# Nanobody variants against a Bacillota TetR-family regulator

The target was a TetR-family transcriptional regulator from Bacillota.

Target sequence: MKKGEKNTSNVFARECMVSALMLLLEEKPLSSVSVTELTKKAGVSRMTYYRNYRSKDEIFITYLDDIVDSYRKDVASWEDKGNYNSYNNMLHCFQYFYKHKEFIKCLLRSGMGNLLLQALTDYVLETYWEDREDTAFYYTLHAFAGSLFNLYIAWILRSTADPAESMASVICKIYGNGDTGTEKTGVKEKAPIISD

Starting nanobody (VHH) sequence: QWQLVESGGGLVQAGGSLRLSCTASGFALSLFPMGWYRQTAGNEREWVAWISMLDITAYADSVKGRFTISRDNAKNTVYLQMNSLKPEDTAVYYCAALVLKGDDDLAPHYWGQGTPVTVSS

A model of the two together, with the target as the first chain:
């Protein structure tokens, strides 16, 4: 069997440790997982583990960073990424996170959901908040990131029964093209949707 | 019980295309790096392509530019799109869920049953 390229072996070593940890956490809590049984299940040496991690929870923290980096590379290959709130951008986002739903479920059950929210918020700000003097947009992007997070959690709670297209449509109706709040152009103060 | 089942093999003329599928049951395919391997009579199985959990791909030199590995986690399925097929691609194709054996040796842990591909000239 021809072995893979040297520059891909570290990716697979980390992925195998993520997979092994996720499988072990189906049986026991994180505190009960030894480094020895983790590395044996992952097929790596203890040296490889300590080269990459100082603790078992760093496996998840590091993998979340890897997911975000991979998402950035995937998005960079698109010819027309659109704005933060475009339908195609959001569809790509929901499809991408769907691919990682088992990891995200494990992260949430482990009490580390705040890491996902922070990662989404950091990505959104880094990518779309260009005018650092625009503090209103800063808060808009925070709200958008929070909305993405909460919609993804809701989607998981419904067993991802709705297609990614429906999820993208929902968030774009709220934020896209100004049609959620700013596109009520024919609606005066007499009939605001928000007030009872 | 974990199971991998390949499909989509068959007879095709040189220059043609086939799409192989491999569906997992009993486990989530998204939890593993996945690979395609092939075997000709009297030889060991050879690596064709890998896909990581992050969709990073790698290919054997003999198939680069012609084959594409992909996955659809919603269908719990990994694919091998084979284009510009040559008689040398004739083999039984296997998918596998991969683990490391030693730090640098990514190797199959679970194998599928195989799907035969014949490329006629």
């Amino acid at each position: 069997m021809k072995k893979g390229e040297k520059n891909t072996s570290n990716v697979f070593a980390r992925e195998c440790m993520v997979s092994a940890l996720m499988l072990l956490l189906e049986e026991k809590p994180l505190s009960s997982v030894s480094v020895t049984e983790l590395t044996k299940k992952a097929g790596v040496s203890r040296m490889t583990y300590y080269r990459n991690y100082r603790s078992k929870d760093e496996i998840f923290i590091t993998y979340l960073d890897d997911i975000v980096d991979s998402y950035r590379k995937d998005v960079a290959s698109w010819e027309d990424k659109g704005n933060y709130n475009s339908y195609n951008n959001m569809l790509h986002c929901f499809q991408y996170f769907y691919k990682h739903k088992e990891f995200i479920k494990c992260l949430l059950r482990s009490g580390m959901g705040n890491l996902l929210l922070q990662a989404l918020t950091d990505y959104v700000l880094e990518t779309y908040w260009e005018d650092r003097e625009d503090t209103a947009f800063y808060y808009t992007l925070h709200a958008f990131a929070g909305s993405l997070f909460n919609l993804y959690i809701a989607w998981i709670l419904r067993s991802t029964a709705d297609p990614a297209e429906s999820m993208a449509s929902v968030i774009c109706k709220i934020y896209g093209n100004g049609d959620t709040g700013t596109e009520k152009t024919g609606v005066k103060e007499k009939a605001p949707i928000i007030s009872d | 019980q974990w199971q991998l089942v390949e499909s989509g093999g068959g007879l095709v003329q040189a220059g043609g295309s086939l799409r192989l599928s491999c569906t997992a049951s009993g486990f989530a395919l998204s939890l593993f790096p996945m690979g395609w391997y092939r075997q000709t009579a009297g030889n060991e199985r050879e690596w064709v392509a890998w896909i990581s959990m992050l969709d990073i791909t790698a290919y054997a030199d003999s198939v680069k530019g012609r084959f594409t590995i992909s996955r659809d986690n919603a269908k719990n399925t990994v694919y091998l799109q084979m284009n510009s097929l040559k008689p040398e691609d004739t083999a039984v194709y296997y998918c596998a869920a991969l683990v490391l054996k030693g730090d640098d040796d990514l190797a199959p842990h679970y194998w599928g049953q195989g799907t035969p591909v014949t490329v006629s000239s």

The site was mostly helical, with residues numbered sequentially along each chain rather than by an antibody scheme. All three CDRs of the binder met the target stretch from Val11 to Met22. CDR2 also reached the target's Tyr63, Asp66, Ile67 and Lys99, while CDR3 lay against the target loop from Gly43 to Ser45.

Every structure and binding outcome here came from prediction, not measurement. Each mutant carried one binder edit and was compared with the reference it was made from, the best design up to that point.

## 1. p.Pro33Ser

Predicted affinity fell with p.Pro33Ser in CDR1. The proline had rested against the target's Phe12, and the serine mutant could not be placed reliably. A small polar side chain probably replaced neither the ring's nonpolar surface nor its restraint on the backbone.

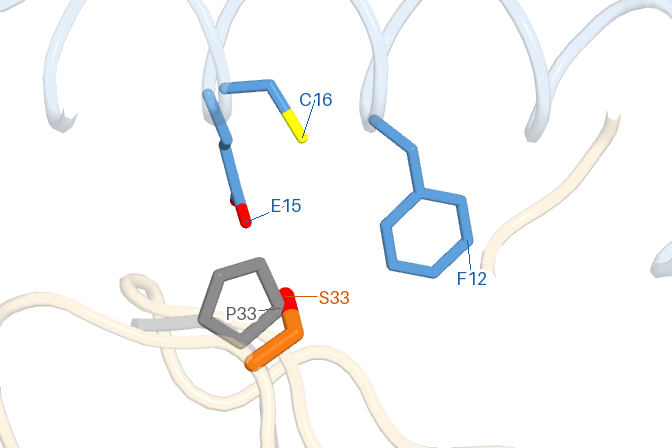
The p.Pro33Ser edit, with the old side chain gray, the new one orange, and target Phe12, Glu15 and Cys16 blue. Throughout, dashed lines are the polar contacts of just the one model drawn; a bond that most other predictions lack is treated as absent in the text.

## 2. p.Asp103Glu

The CDR3 edit p.Asp103Glu was disfavored by the calculation. Aspartate had hydrogen-bonded to the target's Thr48 and to both the backbone and side chain of Ser45. Glutamate kept the charge but gave no dependable pose, suggesting that these bonds needed aspartate's shorter reach.

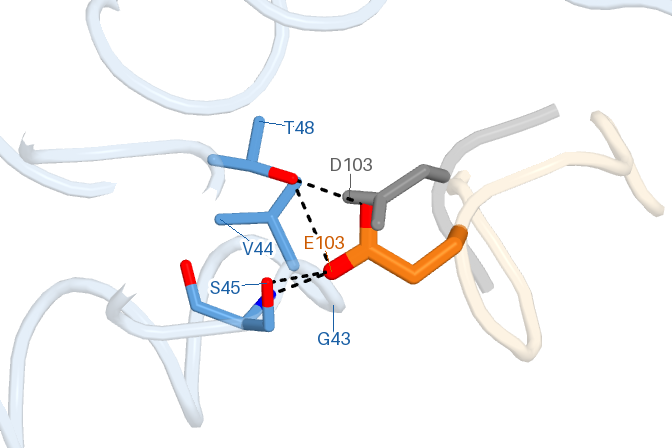
The p.Asp103Glu edit beside target Gly43, Val44, Ser45 and Thr48.

## 3. p.Leu100Ile

With p.Leu100Ile in CDR3, predicted affinity was about the same, and leucine stayed. Isoleucine kept leucine's packing against target Ala13 and Cys16 and added Phe12, Gly43 and Val44. However, hydrogen bonds were lost from binder Leu54 to target Glu15 and from binder Asp103 to the target's Ser45 backbone, possibly cancelling the gain.

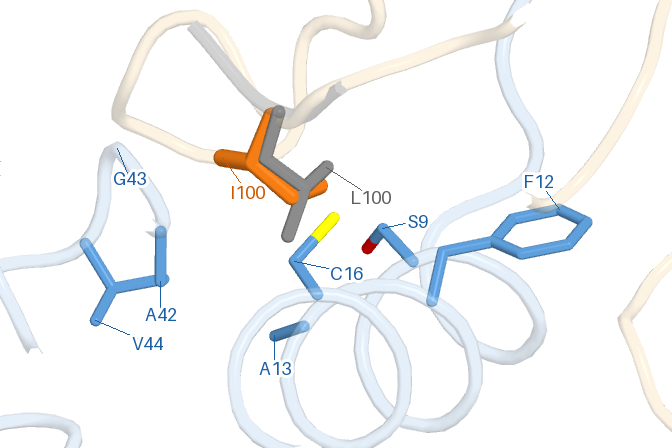
The p.Leu100Ile edit among target Phe12, Ala13, Cys16, Gly43 and Val44.

## 4. p.Asp103Leu

The predicted effect of p.Asp103Leu was negative, and the mutant's placement was uncertain. Leucine resembles aspartate in its branching, but its side chain cannot accept hydrogen bonds from target Ser45 or Thr48. Shape alone seemed insufficient at this polar patch.

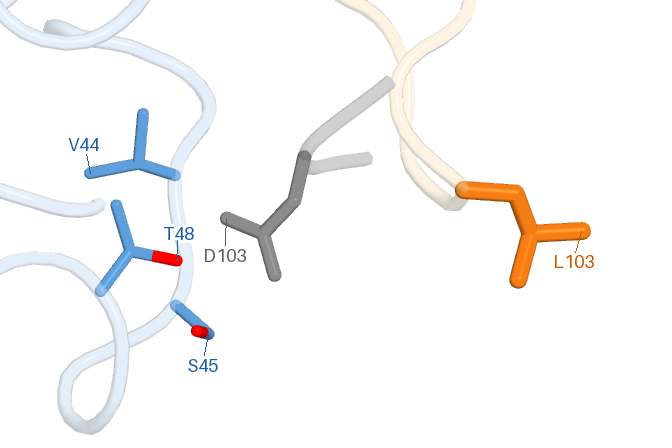
The p.Asp103Leu mutant laid onto the reference pose, with target Val44, Ser45 and Thr48.

## 5. p.Asp104Thr

Predicted affinity rose with p.Asp104Thr in CDR3, and this mutant became the reference. Aspartate had only grazed the target's Ser9, and threonine made no lasting contact. Next door, binder Asp103 gained a backbone-to-backbone hydrogen bond with target Gly43 and packing against Val44 and Ser45. The benefit may have been indirect, with removal of an adjacent negative charge letting the loop settle.

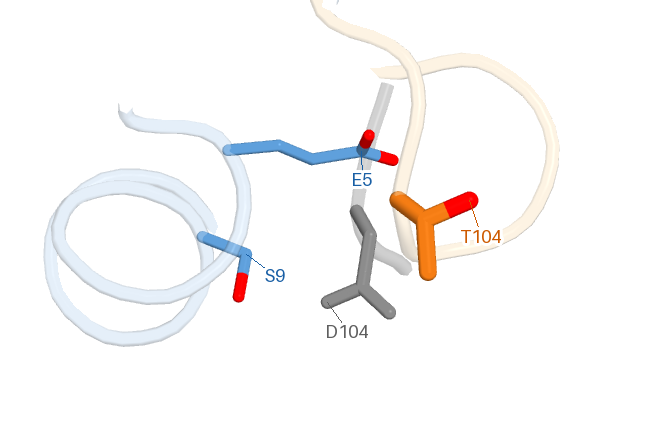
The p.Asp104Thr edit with target Glu5 and Ser9.

## 6. p.Met53Leu

In CDR2, p.Met53Leu was expected to hurt considerably. Methionine had lain against the target's Glu15 while its backbone hydrogen-bonded to that residue. No trustworthy pose emerged for leucine, whose branched side chain may have fitted poorly where a slender, flexible one had been.

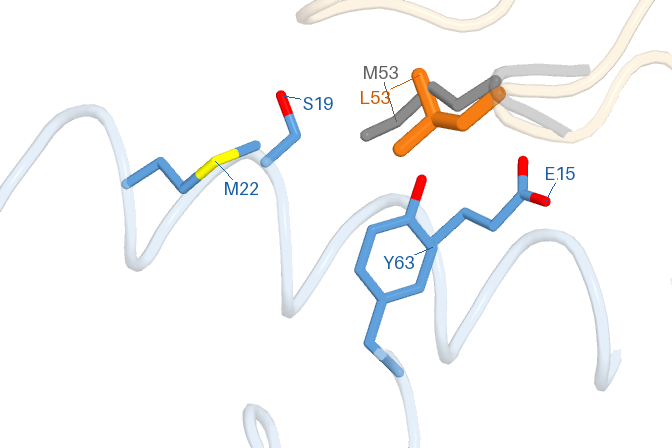
The p.Met53Leu edit near target Glu15, Ser19, Met22 and Tyr63.

## 7. p.Leu100Tyr

Predicted affinity was lower for p.Leu100Tyr. Tyrosine still met target Ala13 and Cys16 but exchanged Gly43 for Val44, and binder Met53 gained contact with target Tyr63. These shifts did not clearly explain the decline, though a rigid ring with a polar tip may suit this spot less than an aliphatic chain.

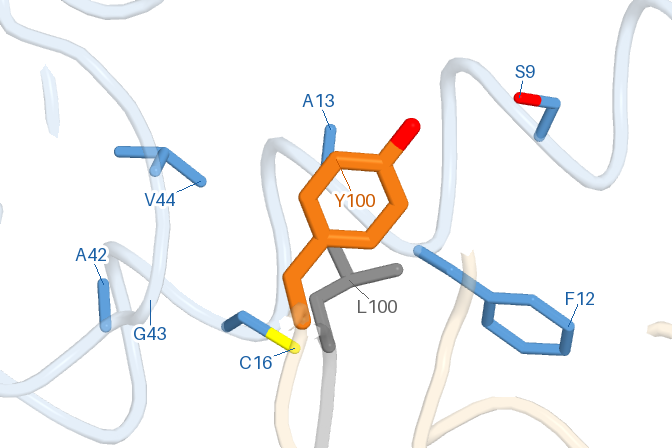
The p.Leu100Tyr edit among target Ala13, Cys16, Gly43 and Val44.

## 8. p.Ser30Thr

The calculation disfavored p.Ser30Thr in CDR1. Serine and threonine alike only brushed the target's Lys99 and Glu102, and binder Met53 again picked up target Tyr63. The contacts left the cost of the extra methyl group unexplained.

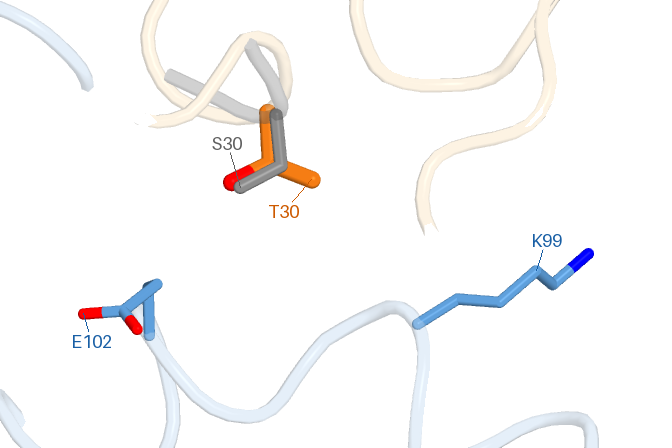
The p.Ser30Thr edit beside target Lys99 and Glu102.

## 9. p.Leu31Ile

The CDR1 edit p.Leu31Ile had a positive predicted effect and joined Thr104 in the reference. Isoleucine preserved the backbone hydrogen bond to target Ser19 and the packing against Met22, and it also reached Leu23. Elsewhere, binder Trp2 met target Leu23 and binder Met53 met target Tyr63. Branching closer to the backbone plausibly improved the fit to the hydrophobic surface of Met22 and Leu23.

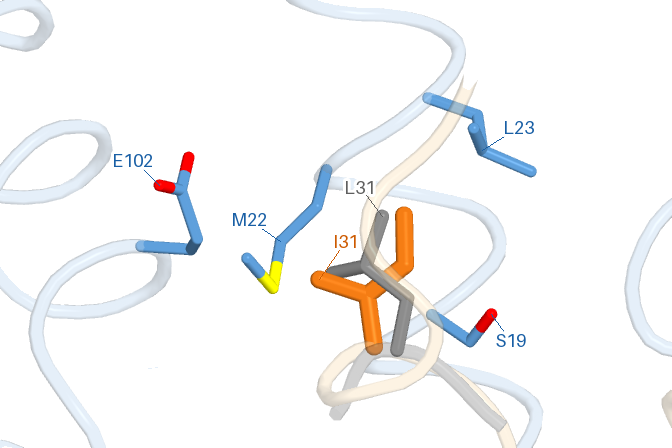
The p.Leu31Ile edit with target Ser19, Met22 and Leu23.

## 10. p.Met53Lys

With p.Met53Lys, predicted affinity fell sharply. Methionine had by now been packing against both Glu15 and Tyr63 of the target, whereas the lysine mutant had no reliable placement. Lysine could in principle pair with Glu15, but the position seemed to need a chain that was nonpolar as well as flexible.

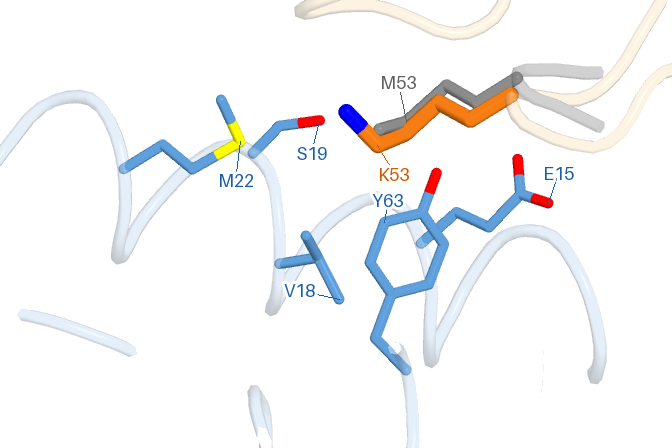
The p.Met53Lys edit near target Glu15, Val18, Met22 and Tyr63.

## 11. p.Leu106Met

The predicted effect of p.Leu106Met in CDR3 was roughly neutral, so the reference kept leucine. Both side chains leaned on the target's Phe12, which apparently accepted either nonpolar partner.

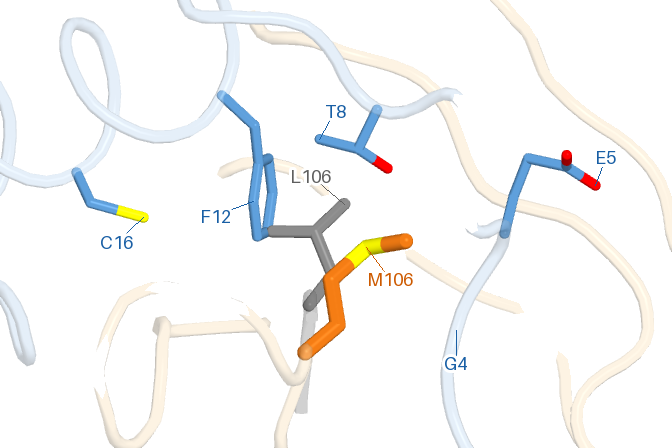
The p.Leu106Met edit with target Thr8, Phe12 and Cys16.

## 12. p.Asp55Gln

The CDR2 edit p.Asp55Gln lowered predicted affinity. Aspartate had formed a salt bridge with the target's Lys99, which neutral glutamine scarcely contacted. Binder framework residue Asn73 gained packing against that lysine, but this apparently did not make up for the lost charge pair.

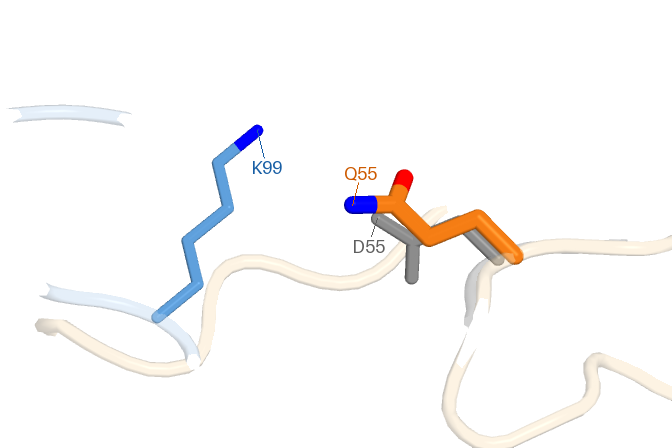
The p.Asp55Gln edit beside target Lys99.

## 13. p.Pro33His

The calculation strongly disfavored p.Pro33His. Histidine gave up proline's contact with target Phe12 and instead packed against and hydrogen-bonded to Glu15, while binder Trp47 gained contact with target Met1. Together with the serine mutant, this suggested that a compact, rigid ring on Phe12 was worth more than a new polar bond.

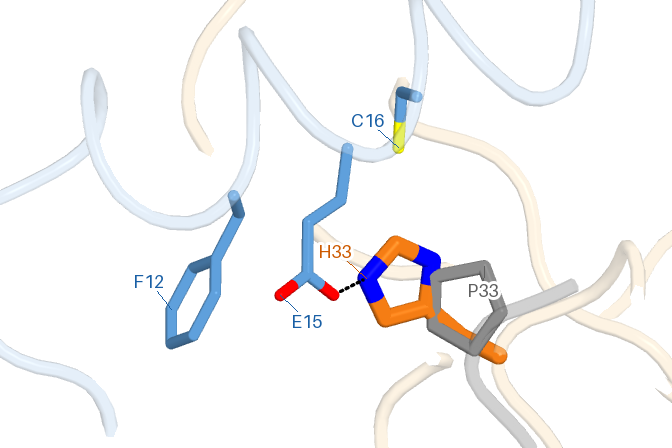
The p.Pro33His edit with target Phe12, Glu15 and Cys16.

## 14. p.Leu54Tyr

Predicted affinity was far lower with p.Leu54Tyr in CDR2. Leucine had nestled against target Tyr63, Asp66 and Ile67. The tyrosine mutant could not be positioned with confidence, perhaps because its ring was too large for that helical surface.

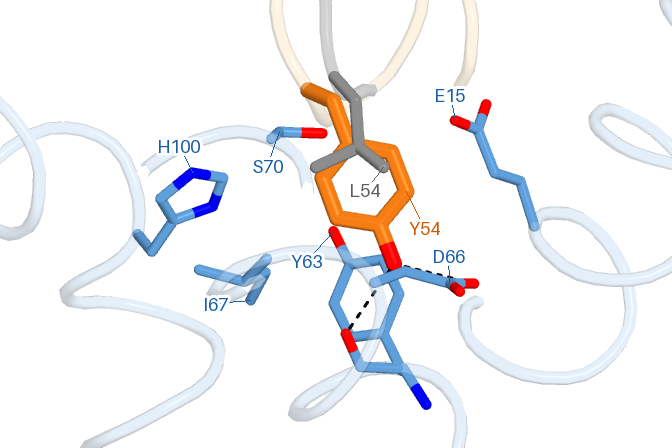
The p.Leu54Tyr edit among target Glu15, Tyr63, Asp66 and Ile67.

## 15. p.Asp103Tyr

For p.Asp103Tyr, the predicted effect was strongly negative. Tyrosine held no consistent contact with the target, giving up aspartate's hydrogen bonds to Gly43, Ser45 and Thr48 and its packing against Val44 and Ser45. Alongside glutamate and leucine, it pointed to a need for a short hydrogen-bond acceptor.

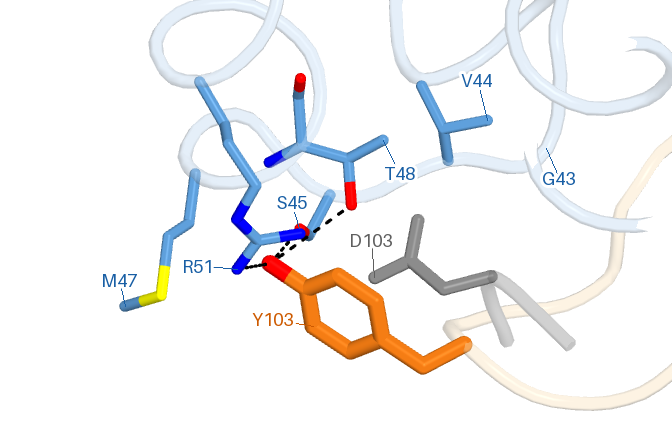
The p.Asp103Tyr edit near target Gly43, Val44, Ser45 and Thr48.

## 16. p.Leu100Met

The edit p.Leu100Met was expected to help and was carried into the reference. Methionine retained leucine's contacts with target Phe12, Ala13, Cys16 and Val44, adding packing against Gly43 and a backbone-to-backbone hydrogen bond with Ala42. Binder Gly102 took over the backbone bond to target Gly43 from binder Asp103, which also lost touch with target Val44, and binder Pro33 reached target Cys16. Isoleucine had packed against the same residues without benefit in an earlier background, so the unbranched chain may have helped by letting the two loop backbones align.

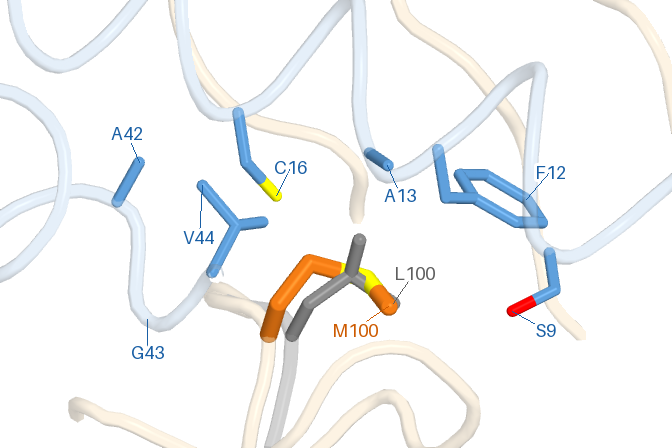
The p.Leu100Met edit among target Phe12, Ala13, Cys16, Ala42, Gly43 and Val44.

## 17. p.Ser52Arg

Predicted affinity fell with p.Ser52Arg in CDR2, and serine stayed. Arginine kept the contact with target Phe12, packed against Glu15 and replaced serine's hydrogen bond to it with a salt bridge. Yet binder Pro33 lost target Phe12 and Cys16, and binder Trp50 lost target Thr8. The long side chain probably gained its charge pair by crowding its neighbors.

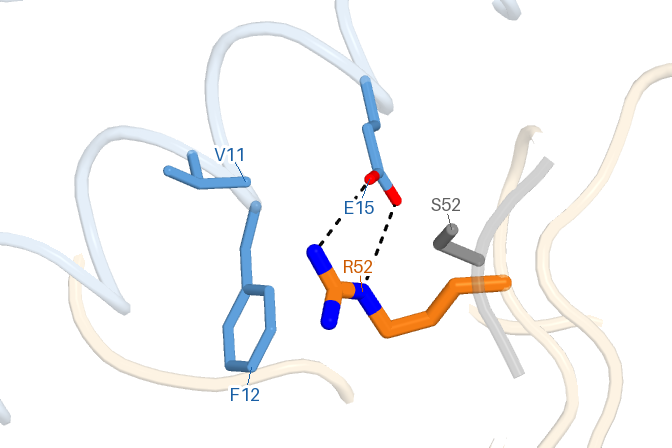
The p.Ser52Arg edit beside target Val11, Phe12 and Glu15.

## The best design and what the target wants

The best design carried p.Leu31Ile + p.Leu100Met + p.Asp104Thr. Its predicted affinity was far higher than the starting design's, and its interface was modelled with confidence.

Final sequence: QWQLVESGGGLVQAGGSLRLSCTASGFALSIFPMGWYRQTAGNEREWVAWISMLDITAYADSVKGRFTISRDNAKNTVYLQMNSLKPEDTAVYYCAALVMKGDTDLAPHYWGQGTPVTVSS

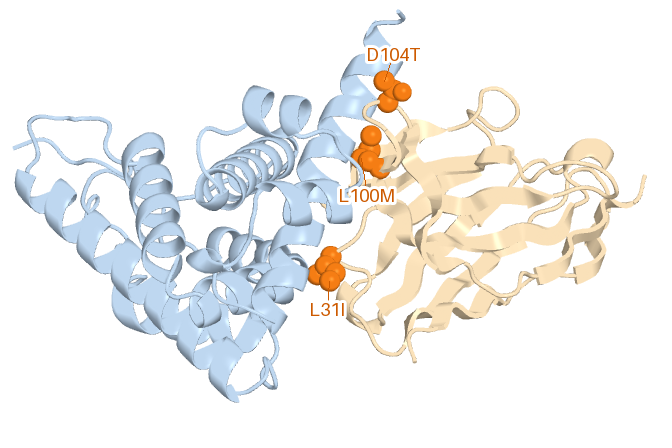
The whole final complex, with the target pale blue, the binder pale orange and side chains that differ from the start as orange spheres.

The predictions favored nonpolar cover for the target helix around Phe12, whose ring was met by binder Pro33, Trp50, Met100 and Leu106. Shape mattered among similar side chains: isoleucine was preferred at binder position 31, against target Met22 and Leu23, and methionine at 100, between the helix and the loop. Binder position 106 accepted leucine or methionine. Toward target Tyr63, the calculation favored flexible methionine at binder position 53 and leucine at 54.

The favored polar contacts used short binder side chains: Ser52 to target Glu15, Asp55 to target Lys99, and Asp103 to target Ser45 and Thr48. Threonine was preferred to aspartate at binder position 104, although its only final contact was a backbone hydrogen bond to target Ser9.

The predictions argued against bulky replacements at binder positions 33, 52, 54 and 103, tyrosine at 100, branching or charge at 53, and loss of charge at 55. Even small changes, such as threonine at 30, serine at 33 or glutamate at 103, were disfavored. So were new hydrogen bonds or salt bridges to target Glu15 that came at the expense of packing against Phe12.